# Designing a minibinder against a BclA C-terminal domain-containing protein

The target is a BclA C-terminal domain-containing protein from Anaerotruncus.

Target sequence: MGAMGPTGPRGETGPAGLAAASFYTAGRQVLQPNSVLPLAQASPCNAGGFLLEDGWVTVPAGGLYLISHRVVLAPGFSGVFVLRSEKGADTAGHASFGRAADGEAAPCAGTGIARLAAGDRLCLFRAAQGDLTPVETLDAVDRMAAVSIQLTLVRLADE

Starting minibinder: MEEEEAAFEFDFSIPAEKEEEGRKEAEELIEELKPKLSKRGFELRVYYYKLPGYVVIEVEIVPKKSS

Co-folded model of the target and the binder:
């Protein structure tokens, strides 16, 4: 992490009042056991004041959110991924489990609704308990880097 | 003829052995979301496809056309 510049604008909603964001990482990632997943890029469509820092997303306002993640496993890997909330929001329903067969990549997605407090921070986390082996994500599709980790949040209703 | 690109996407990955129940749960959520997003100027496009061992439902959130 180098020097940080000013943070981006806050508080604005996108067209028609939709506050939403998608954050992602492309290409092969090596995911260590019990670690926060990397999110490195922000969709240009993001609006509403969501912030990203070191894999954690700050939610700008309290409310009911649609939250969805996807991790694309490289062939031969398995993983369990959970959504964690710094303020303890109930995100248990957003856990995902995936198993990729040899020779086949596999998606691993968790999608659901959760109530979040303003200023809460969320991350994707690889829950490995006692499994100490790294898990790899898919590197590419048709020579283009795959979007192998993605987290999307959409505010459905205010508090 | 050209549609606007999706502003956001989300997915359901349903193990093949749970296809019927998982698809039903995903579709129920999708139908719940449609009116909420429609009020905000968005519609949902839903695509179904299969991968080895999985059924995938991909949902795109797309701005409605201006009228």
């Amino acid at each position: 992490m180098g020097a940080m510049g000013p943070t981006g604008p806050r508080g604005e909603t996108g067209p028609a009042g939709l506050a939403a964001a998608s954050f992602y990482t492309a290409g092969r990632q090596v995911l260590q056991p019990n670690s926060v997943l990397p999110l490195a890029q922000a969709s240009p469509c993001n609006a509403g004041g969501f912030l990203l820092e070191d894999g954690w997303v700050t939610v700008p306002a309290g409310g009911l959110y649609l939250i969805s993640h996807r991790v694309v496993l490289a062939p031969g890997f398995s993983g369990v991924f959970v959504l964690r909330s710094e303020k303890g929001a109930d995100t248990a329903g957003h856990a995902s489990f995936g198993r990729a067969a040899d020779g086949e990549a596999a998606p691993c997605a968790g999608t659901g609704i959760a109530r979040l407090a303003a200023g809460d921070r969320l991350c994707l986390f690889r829950a490995a308990q006692g499994d100490l082996t790294p898990v790899e994500t898919l590197d590419a599709v048709d020579r283009m880097a795959a979007v192998s980790i993605q987290l999307t949040l959409v505010r459905l209703a205010d508090e | 003829m050209e549609e606007e690109e999706a502003a956001f996407e989300f997915d359901f990955s349903i193990p093949a052995e749970k296809e019927e129940e998982g698809r039903k749960e995903a579709e129920e959520l999708i139908e719940e979301l449609k009116p909420k997003l429609s009020k905000r100027g968005f519609e949902l496009r839903v695509y179904y496809y299969k991968l080895p061992g999985y059924v995938v439902i991909e949902v795109e959130i797309v701005p409605k056309k201006s009228s």

All structures and changes in binding described here are computed predictions, not measurements.

## 1. F8→I/D11→E

Both swaps fall on the binder's first strand. F8 nestles among target L18, A20, A21, S22, C45 and T152, while D11 forms a salt bridge with target R70 and a backbone hydrogen bond to target T111. In terms of predicted binding, this mutant is a large step backward from the parent sequence, here the starting design. It has no reliable bound structure and is dropped. Isoleucine may underfill the ring's space, though the longer glutamate could also contribute.

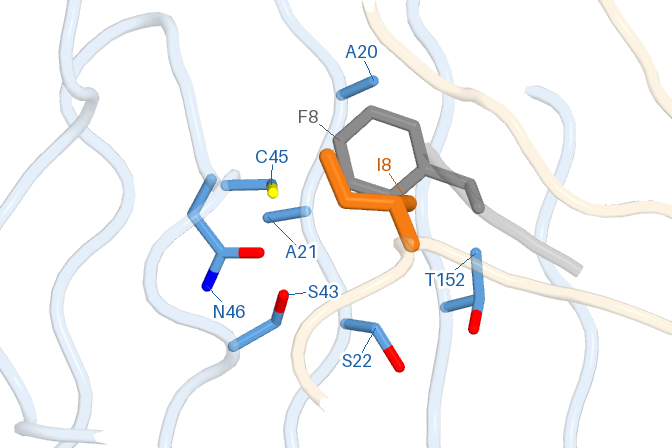
F8→I, with the old side chain gray, the new one orange and target residues, including A20, S22, C45 and T152, blue. These views use one predicted model apiece and draw its polar contacts as dashes; only those that persist from model to model count as bonds in the text.

## 2. S13→M/R40→L

Binder S13, on the first strand, rests against target P107, and binder R40, on the helix, hydrogen-bonds to the backbone of target G17. The model says S13→M/R40→L greatly weakens the interface, so the parent sequence stays. No convincing complex emerges. Methionine may be too bulky for the serine's place, and leucine cannot form a side-chain hydrogen bond; either could matter.

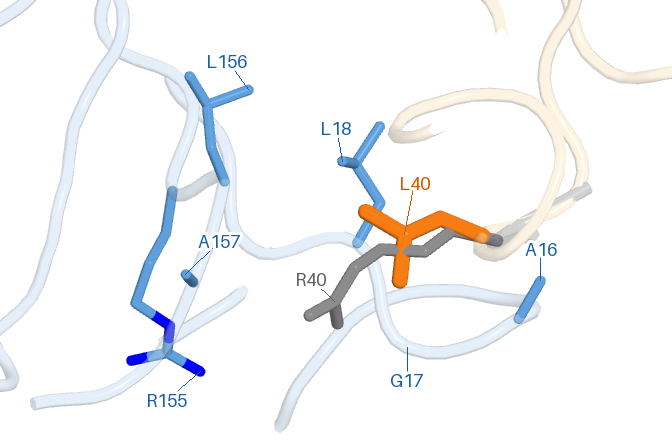
R40→L beside target G17, L18 and L156.

## 3. K18→L/F42→Y

Binder K18 lies in a loop with no lasting target contact, while binder F42, on the second strand, leans on target L18. Here the pair lowers predicted binding and is not kept. The new leucine stays off the target and Y42 still meets target L18, but binder F8 loses touch with target T152. The added hydroxyl may unsettle this hydrophobic corner, although an effect of the loop swap cannot be excluded.

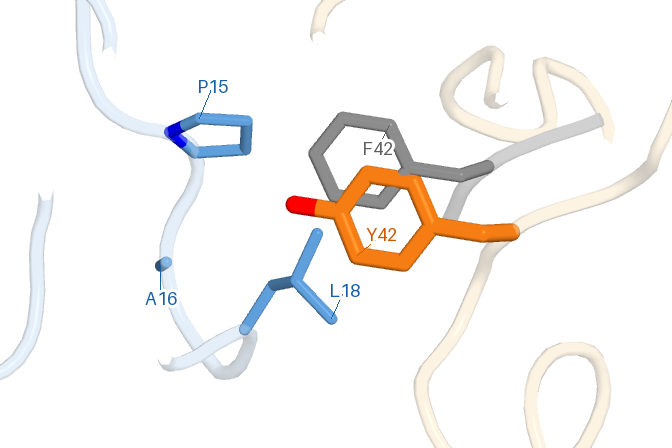
F42→Y with target P15, A16 and L18.

## 4. P52→G/E60→F

Binder P52, in a loop, only grazes target E104, and binder E60, on the third strand, has no regular partner on the target. In terms of predicted binding, the pair is a large improvement, and this mutant becomes the parent sequence.

G52 makes a backbone hydrogen bond to target E104. Elsewhere, binder E9 and E58 gain salt bridges to target R70, and target S68 gains a backbone hydrogen bond from binder D11 while losing contact with binder F10. Glycine offers flexibility and an amide hydrogen that proline lacks, which may let the loop settle against the target. F60 remains off the interface but could stabilize the binder's sheet, so neither swap can take sole credit.

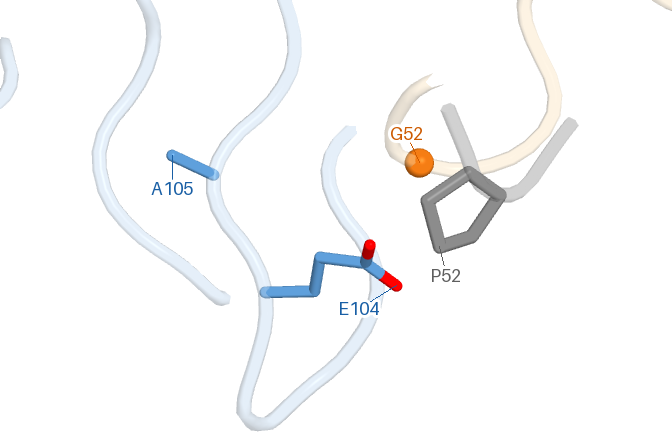
P52→G next to target E104 and A105.

## 5. F8→L/D11→K

Binder F8 occupies its pocket, which now includes target N46. Binder D11 pairs with target R70 and makes backbone hydrogen bonds to target S68 and T111. The model says F8→L/D11→K severely weakens the interface, and the mutant is discarded. Its position on the target is uncertain. Leucine is hydrophobic but may be a poor substitute for a flat ring, and lysine probably brings a like charge close to target R70.

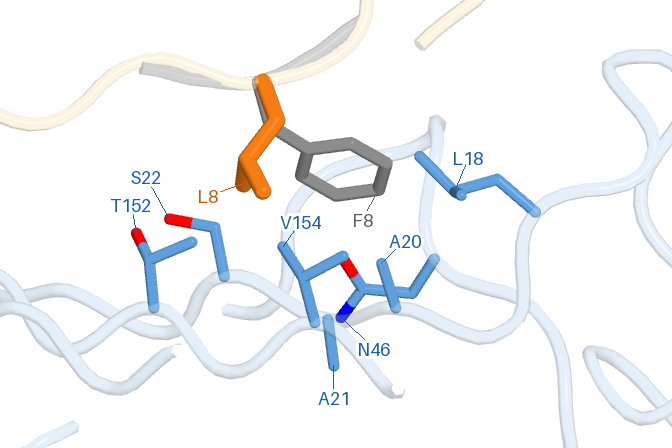
F8→L among target L18, A20, S22, N46 and T152.

## 6. E5→K/D11→N

Binder E5 is a loop residue without a steady target contact, whereas binder D11 both lies against target R70 and pairs with its charge. Here the swaps keep predicted binding about steady, and the parent sequence is retained. N11 loses the salt bridge but preserves the packing and the backbone hydrogen bonds to target S68 and T111. This suggests that a negative charge at binder position 11 is dispensable.

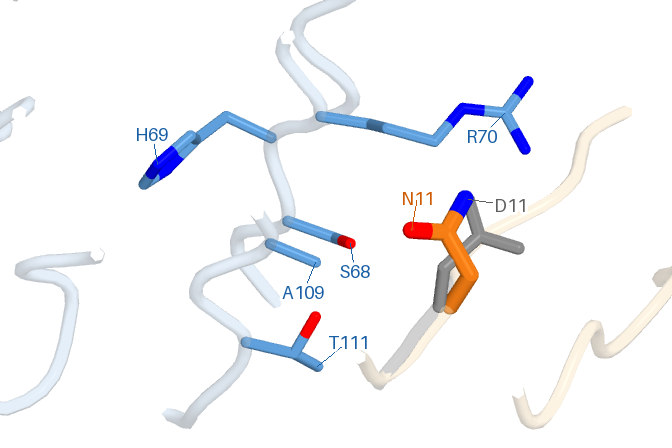
D11→N with target S68, R70 and T111.

## 7. F8→K/L37→Q

Binder F8 sits in the pocket around target A20 and C45, and binder L37, on the helix, just brushes target L18, V154 and L156. In terms of predicted binding, this is a major step backward, and neither swap is kept. The model finds no dependable docking. Burying a lysine's charge among uncharged residues is probably costly, and glutamine may add to the cost by making the helix face more polar.

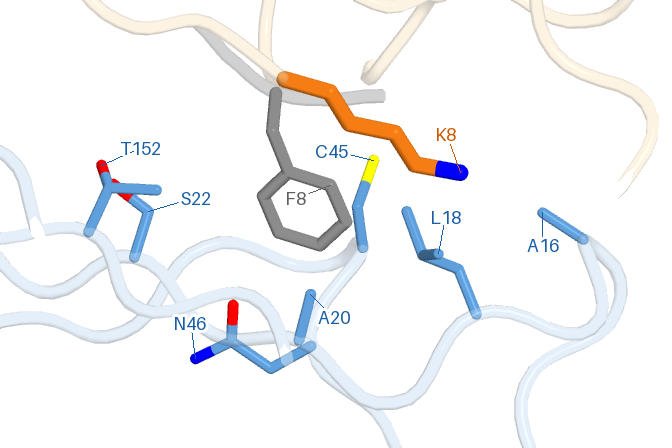
F8→K among target L18, A20, S22, C45 and T152.

## 8. F12→Q/S13→A

These neighbors lie on the binder's first strand, F12 against target T111 and S13 against target P107 and C108. The model says F12→Q/S13→A sharply weakens the interface, so the parent sequence stands. The new contacts cannot be assigned reliably. Loss of the aromatic ring, the serine hydroxyl or both may loosen this end of the strand.

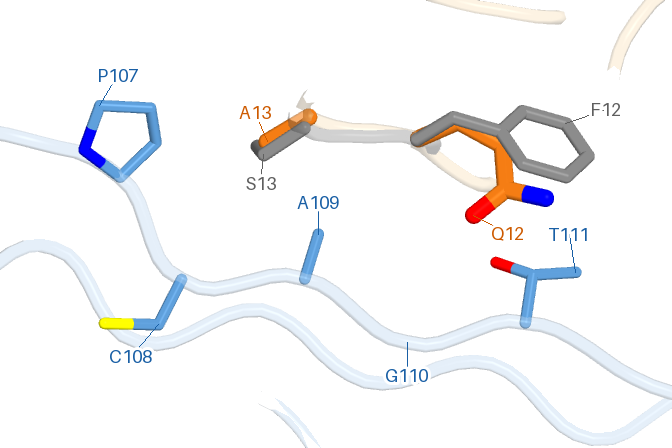
F12→Q/S13→A along target P107 through T111.

## 9. A7→V/L51→M

Binder A7, on the first strand, scarcely reaches target C45, and binder L51, on the second, touches target P107. Here the pair raises predicted binding and is carried into the parent sequence. V7 now rests against target C45, while M51 spans target A105 and P107. Valine suits a strand and adds nonpolar surface, and methionine has a longer, more flexible reach, so both may improve the fit.

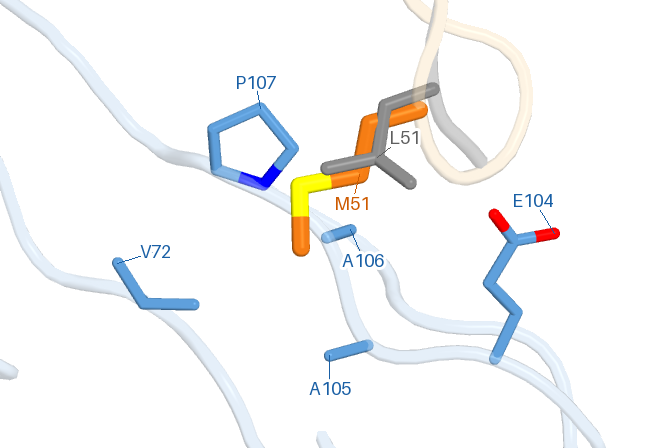
L51→M near target V72, A105 and P107.

## 10. G52→A/F60→E

Binder G52 holds the backbone hydrogen bond to target E104, while binder F60 makes no sustained target contact. In terms of predicted binding, G52→A/F60→E is a large step backward and is set aside. A52 touches target E104 without the hydrogen bond, and E60 stays off the interface. Binder E58 loses its salt bridge to target R70, though binder F10 regains target S68. This roughly reverses mutant 4 and again leaves open whether loop geometry or sheet stability matters more.

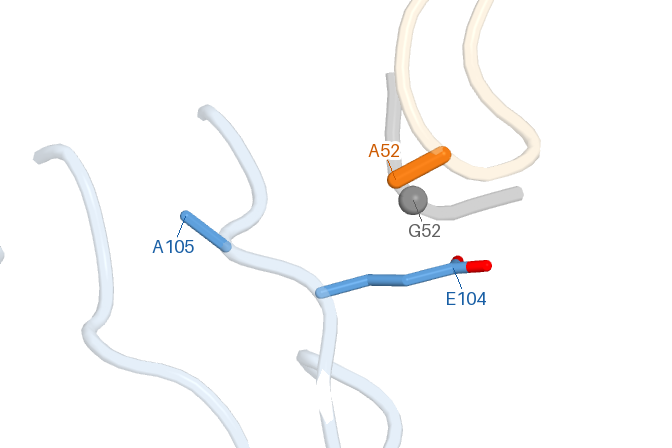
G52→A next to target E104 and A105.

## 11. L29→Y/L33→N

On the binder's helix, L29 contacts target I113, and L33 contacts target L66 and L156. The model says these swaps greatly weaken the interface, and the parent sequence is unchanged. No trustworthy bound arrangement is found. Tyrosine may crowd this hydrophobic patch, while asparagine would place a polar amide against the target's leucines.

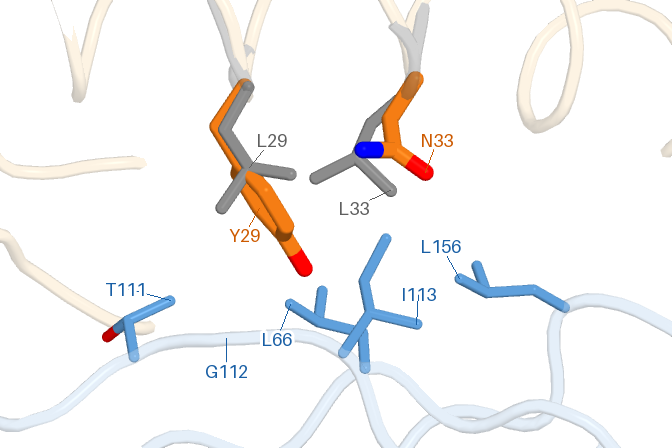
L29→Y/L33→N facing target L66, I113 and L156.

## 12. G52→Y/I61→W

Binder G52 bonds through its backbone to target E104, and binder I61, on the third strand, lightly touches target L18 and V154. Here the pair lowers predicted binding steeply and is dropped. The mutant cannot be placed on the target with confidence. Tyrosine may disfavor a loop shape open to glycine, and tryptophan may be too large for the isoleucine's space.

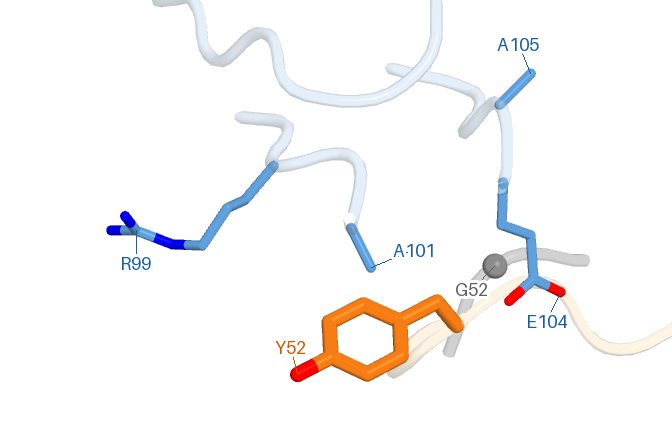
G52→Y with target R99, A101, E104 and A105.

## 13. R40→W/I61→V

In the current parent sequence, binder R40 hydrogen-bonds to the backbone of target L156, and binder I61 skims target L18 and V154. In terms of predicted binding, this mutant falls far behind the parent sequence, which stays. There is no reliable complex to explain why. A rigid tryptophan may fit poorly at this edge, or the shorter valine may leave a gap within the binder.

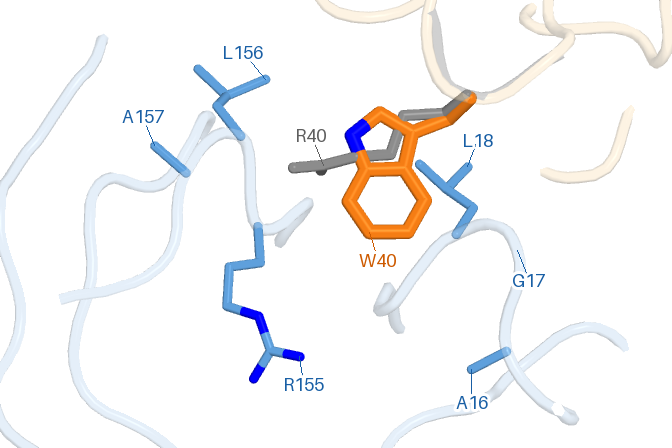
R40→W beside target G17, L18, R155 and L156.

## 14. V7→L/L29→T

Binder V7 lies against target C45, and binder L29 against target I113. The model says V7→L/L29→T leaves the interface about as strong as before, and the swaps are not adopted.

L7 still reaches target C45, but T29 has no steady contact. Binder F10, L33 and L37 pick up target S68, I113 and L156, respectively, while binder D11 loses its hydrogen bond to target S68 and binder E58 its salt bridge to target R70. The surrounding packing seems to compensate for a smaller residue at position 29.

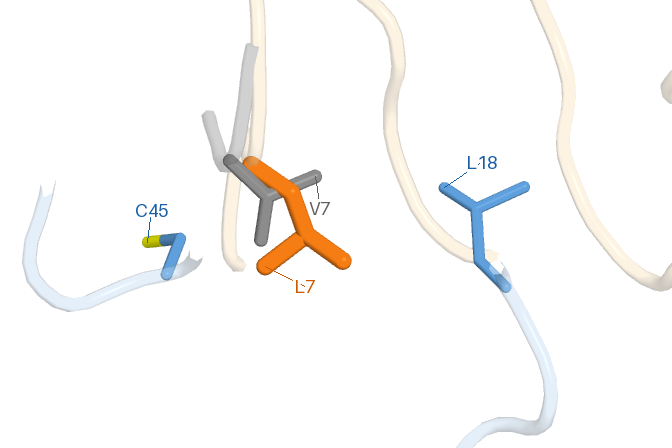
V7→L with target L18 and C45.

## 15. D11→F/R40→K

Binder D11 has its salt bridge to target R70 and backbone hydrogen bonds to target S68 and T111. Binder R40 bonds to the backbone of target L156. Here the pair raises predicted binding, and the mutant becomes the parent sequence.

F11 keeps both backbone bonds and lies against target R70, while K40 rests on target L156. Binder S13 gains a hydrogen bond to the backbone of target P107 and contacts with target C108 and A109. Binder E9 and E58 lose their salt bridges to target R70, and binder F10 leaves target T111. A cation–π interaction between ring and arginine might offset the lost charge pairs, but the two swaps' contributions are not separated.

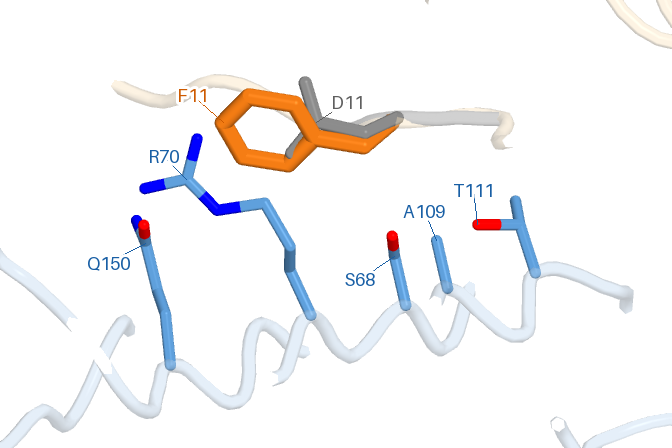
D11→F with target S68, R70, A109 and T111.

## 16. L29→F/G52→R

Binder L29 now contacts target T111 and I113, and binder G52 retains its backbone bond to target E104. In terms of predicted binding, L29→F/G52→R is a large step backward and is not kept. No well-defined complex results. Although arginine could in principle pair with target E104, losing glycine may distort the loop, and an aromatic ring may crowd the helix face.

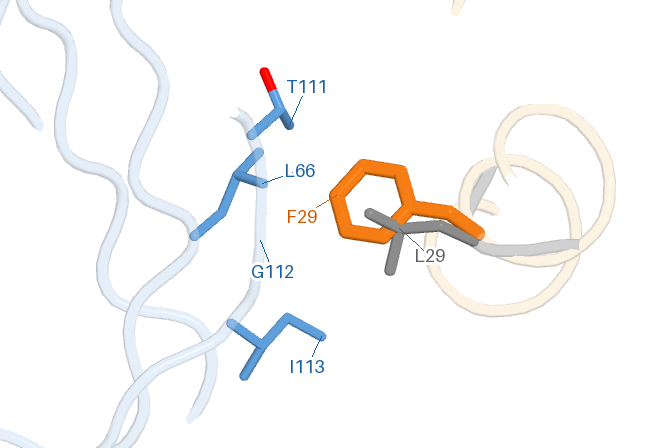
L29→F facing target L66, T111 and I113.

## The best design and what the target wants

Mutant 15 is the best design, with predicted binding far better than at the start. It carries A7→V/D11→F/R40→K/L51→M/P52→G/E60→F.

Final sequence: MEEEEAVFEFFFSIPAEKEEEGRKEAEELIEELKPKLSKKGFELRVYYYKMGGYVVIEVFIVPKKSS

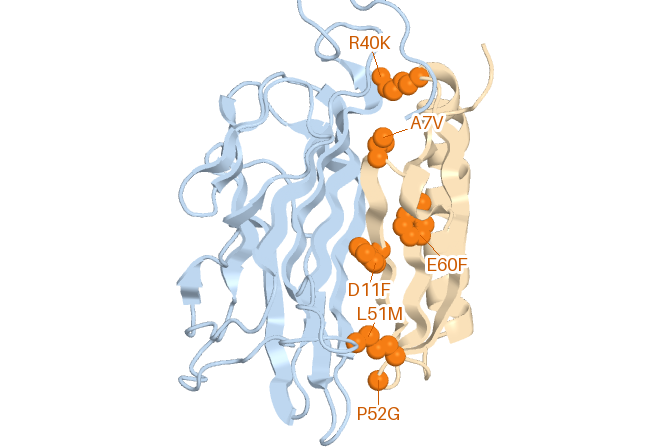
The final complex, with the target pale blue, the binder pale orange and side chains that differ from the start as orange spheres.

The predictions favor an interface built on the binder's first strand. This means an aliphatic residue at 7 against target C45, phenylalanine at 8 in the pocket around target A20, and phenylalanines at 10 and 12 against target L66 and T111. Binder position 11 supplies backbone hydrogen bonds and needs no negative charge, with phenylalanine against target R70 in the best design. Serine at 13 offers a small hydrogen-bonding side chain to the backbone of target P107.

On the binder's helix, the favored residues are leucines at 29 and 33 over the patch around target I113, with lysines at 36 and 40 along target L156. Elsewhere in the binder, the predictions favor F42 on target L18, M51 and Y54 around target P107, and glycine at 52 beside target E104, together with F60 away from the interface.

Since every swap comes paired with another, warnings about single positions are inferences. The predictions argue against replacing binder F8 or G52, placing lysine at 11, making 12 or 33 polar, and putting bulky aromatics at 29, 40 or 61. Overall, they favor close packing and backbone hydrogen bonds over preserving salt bridges to target R70.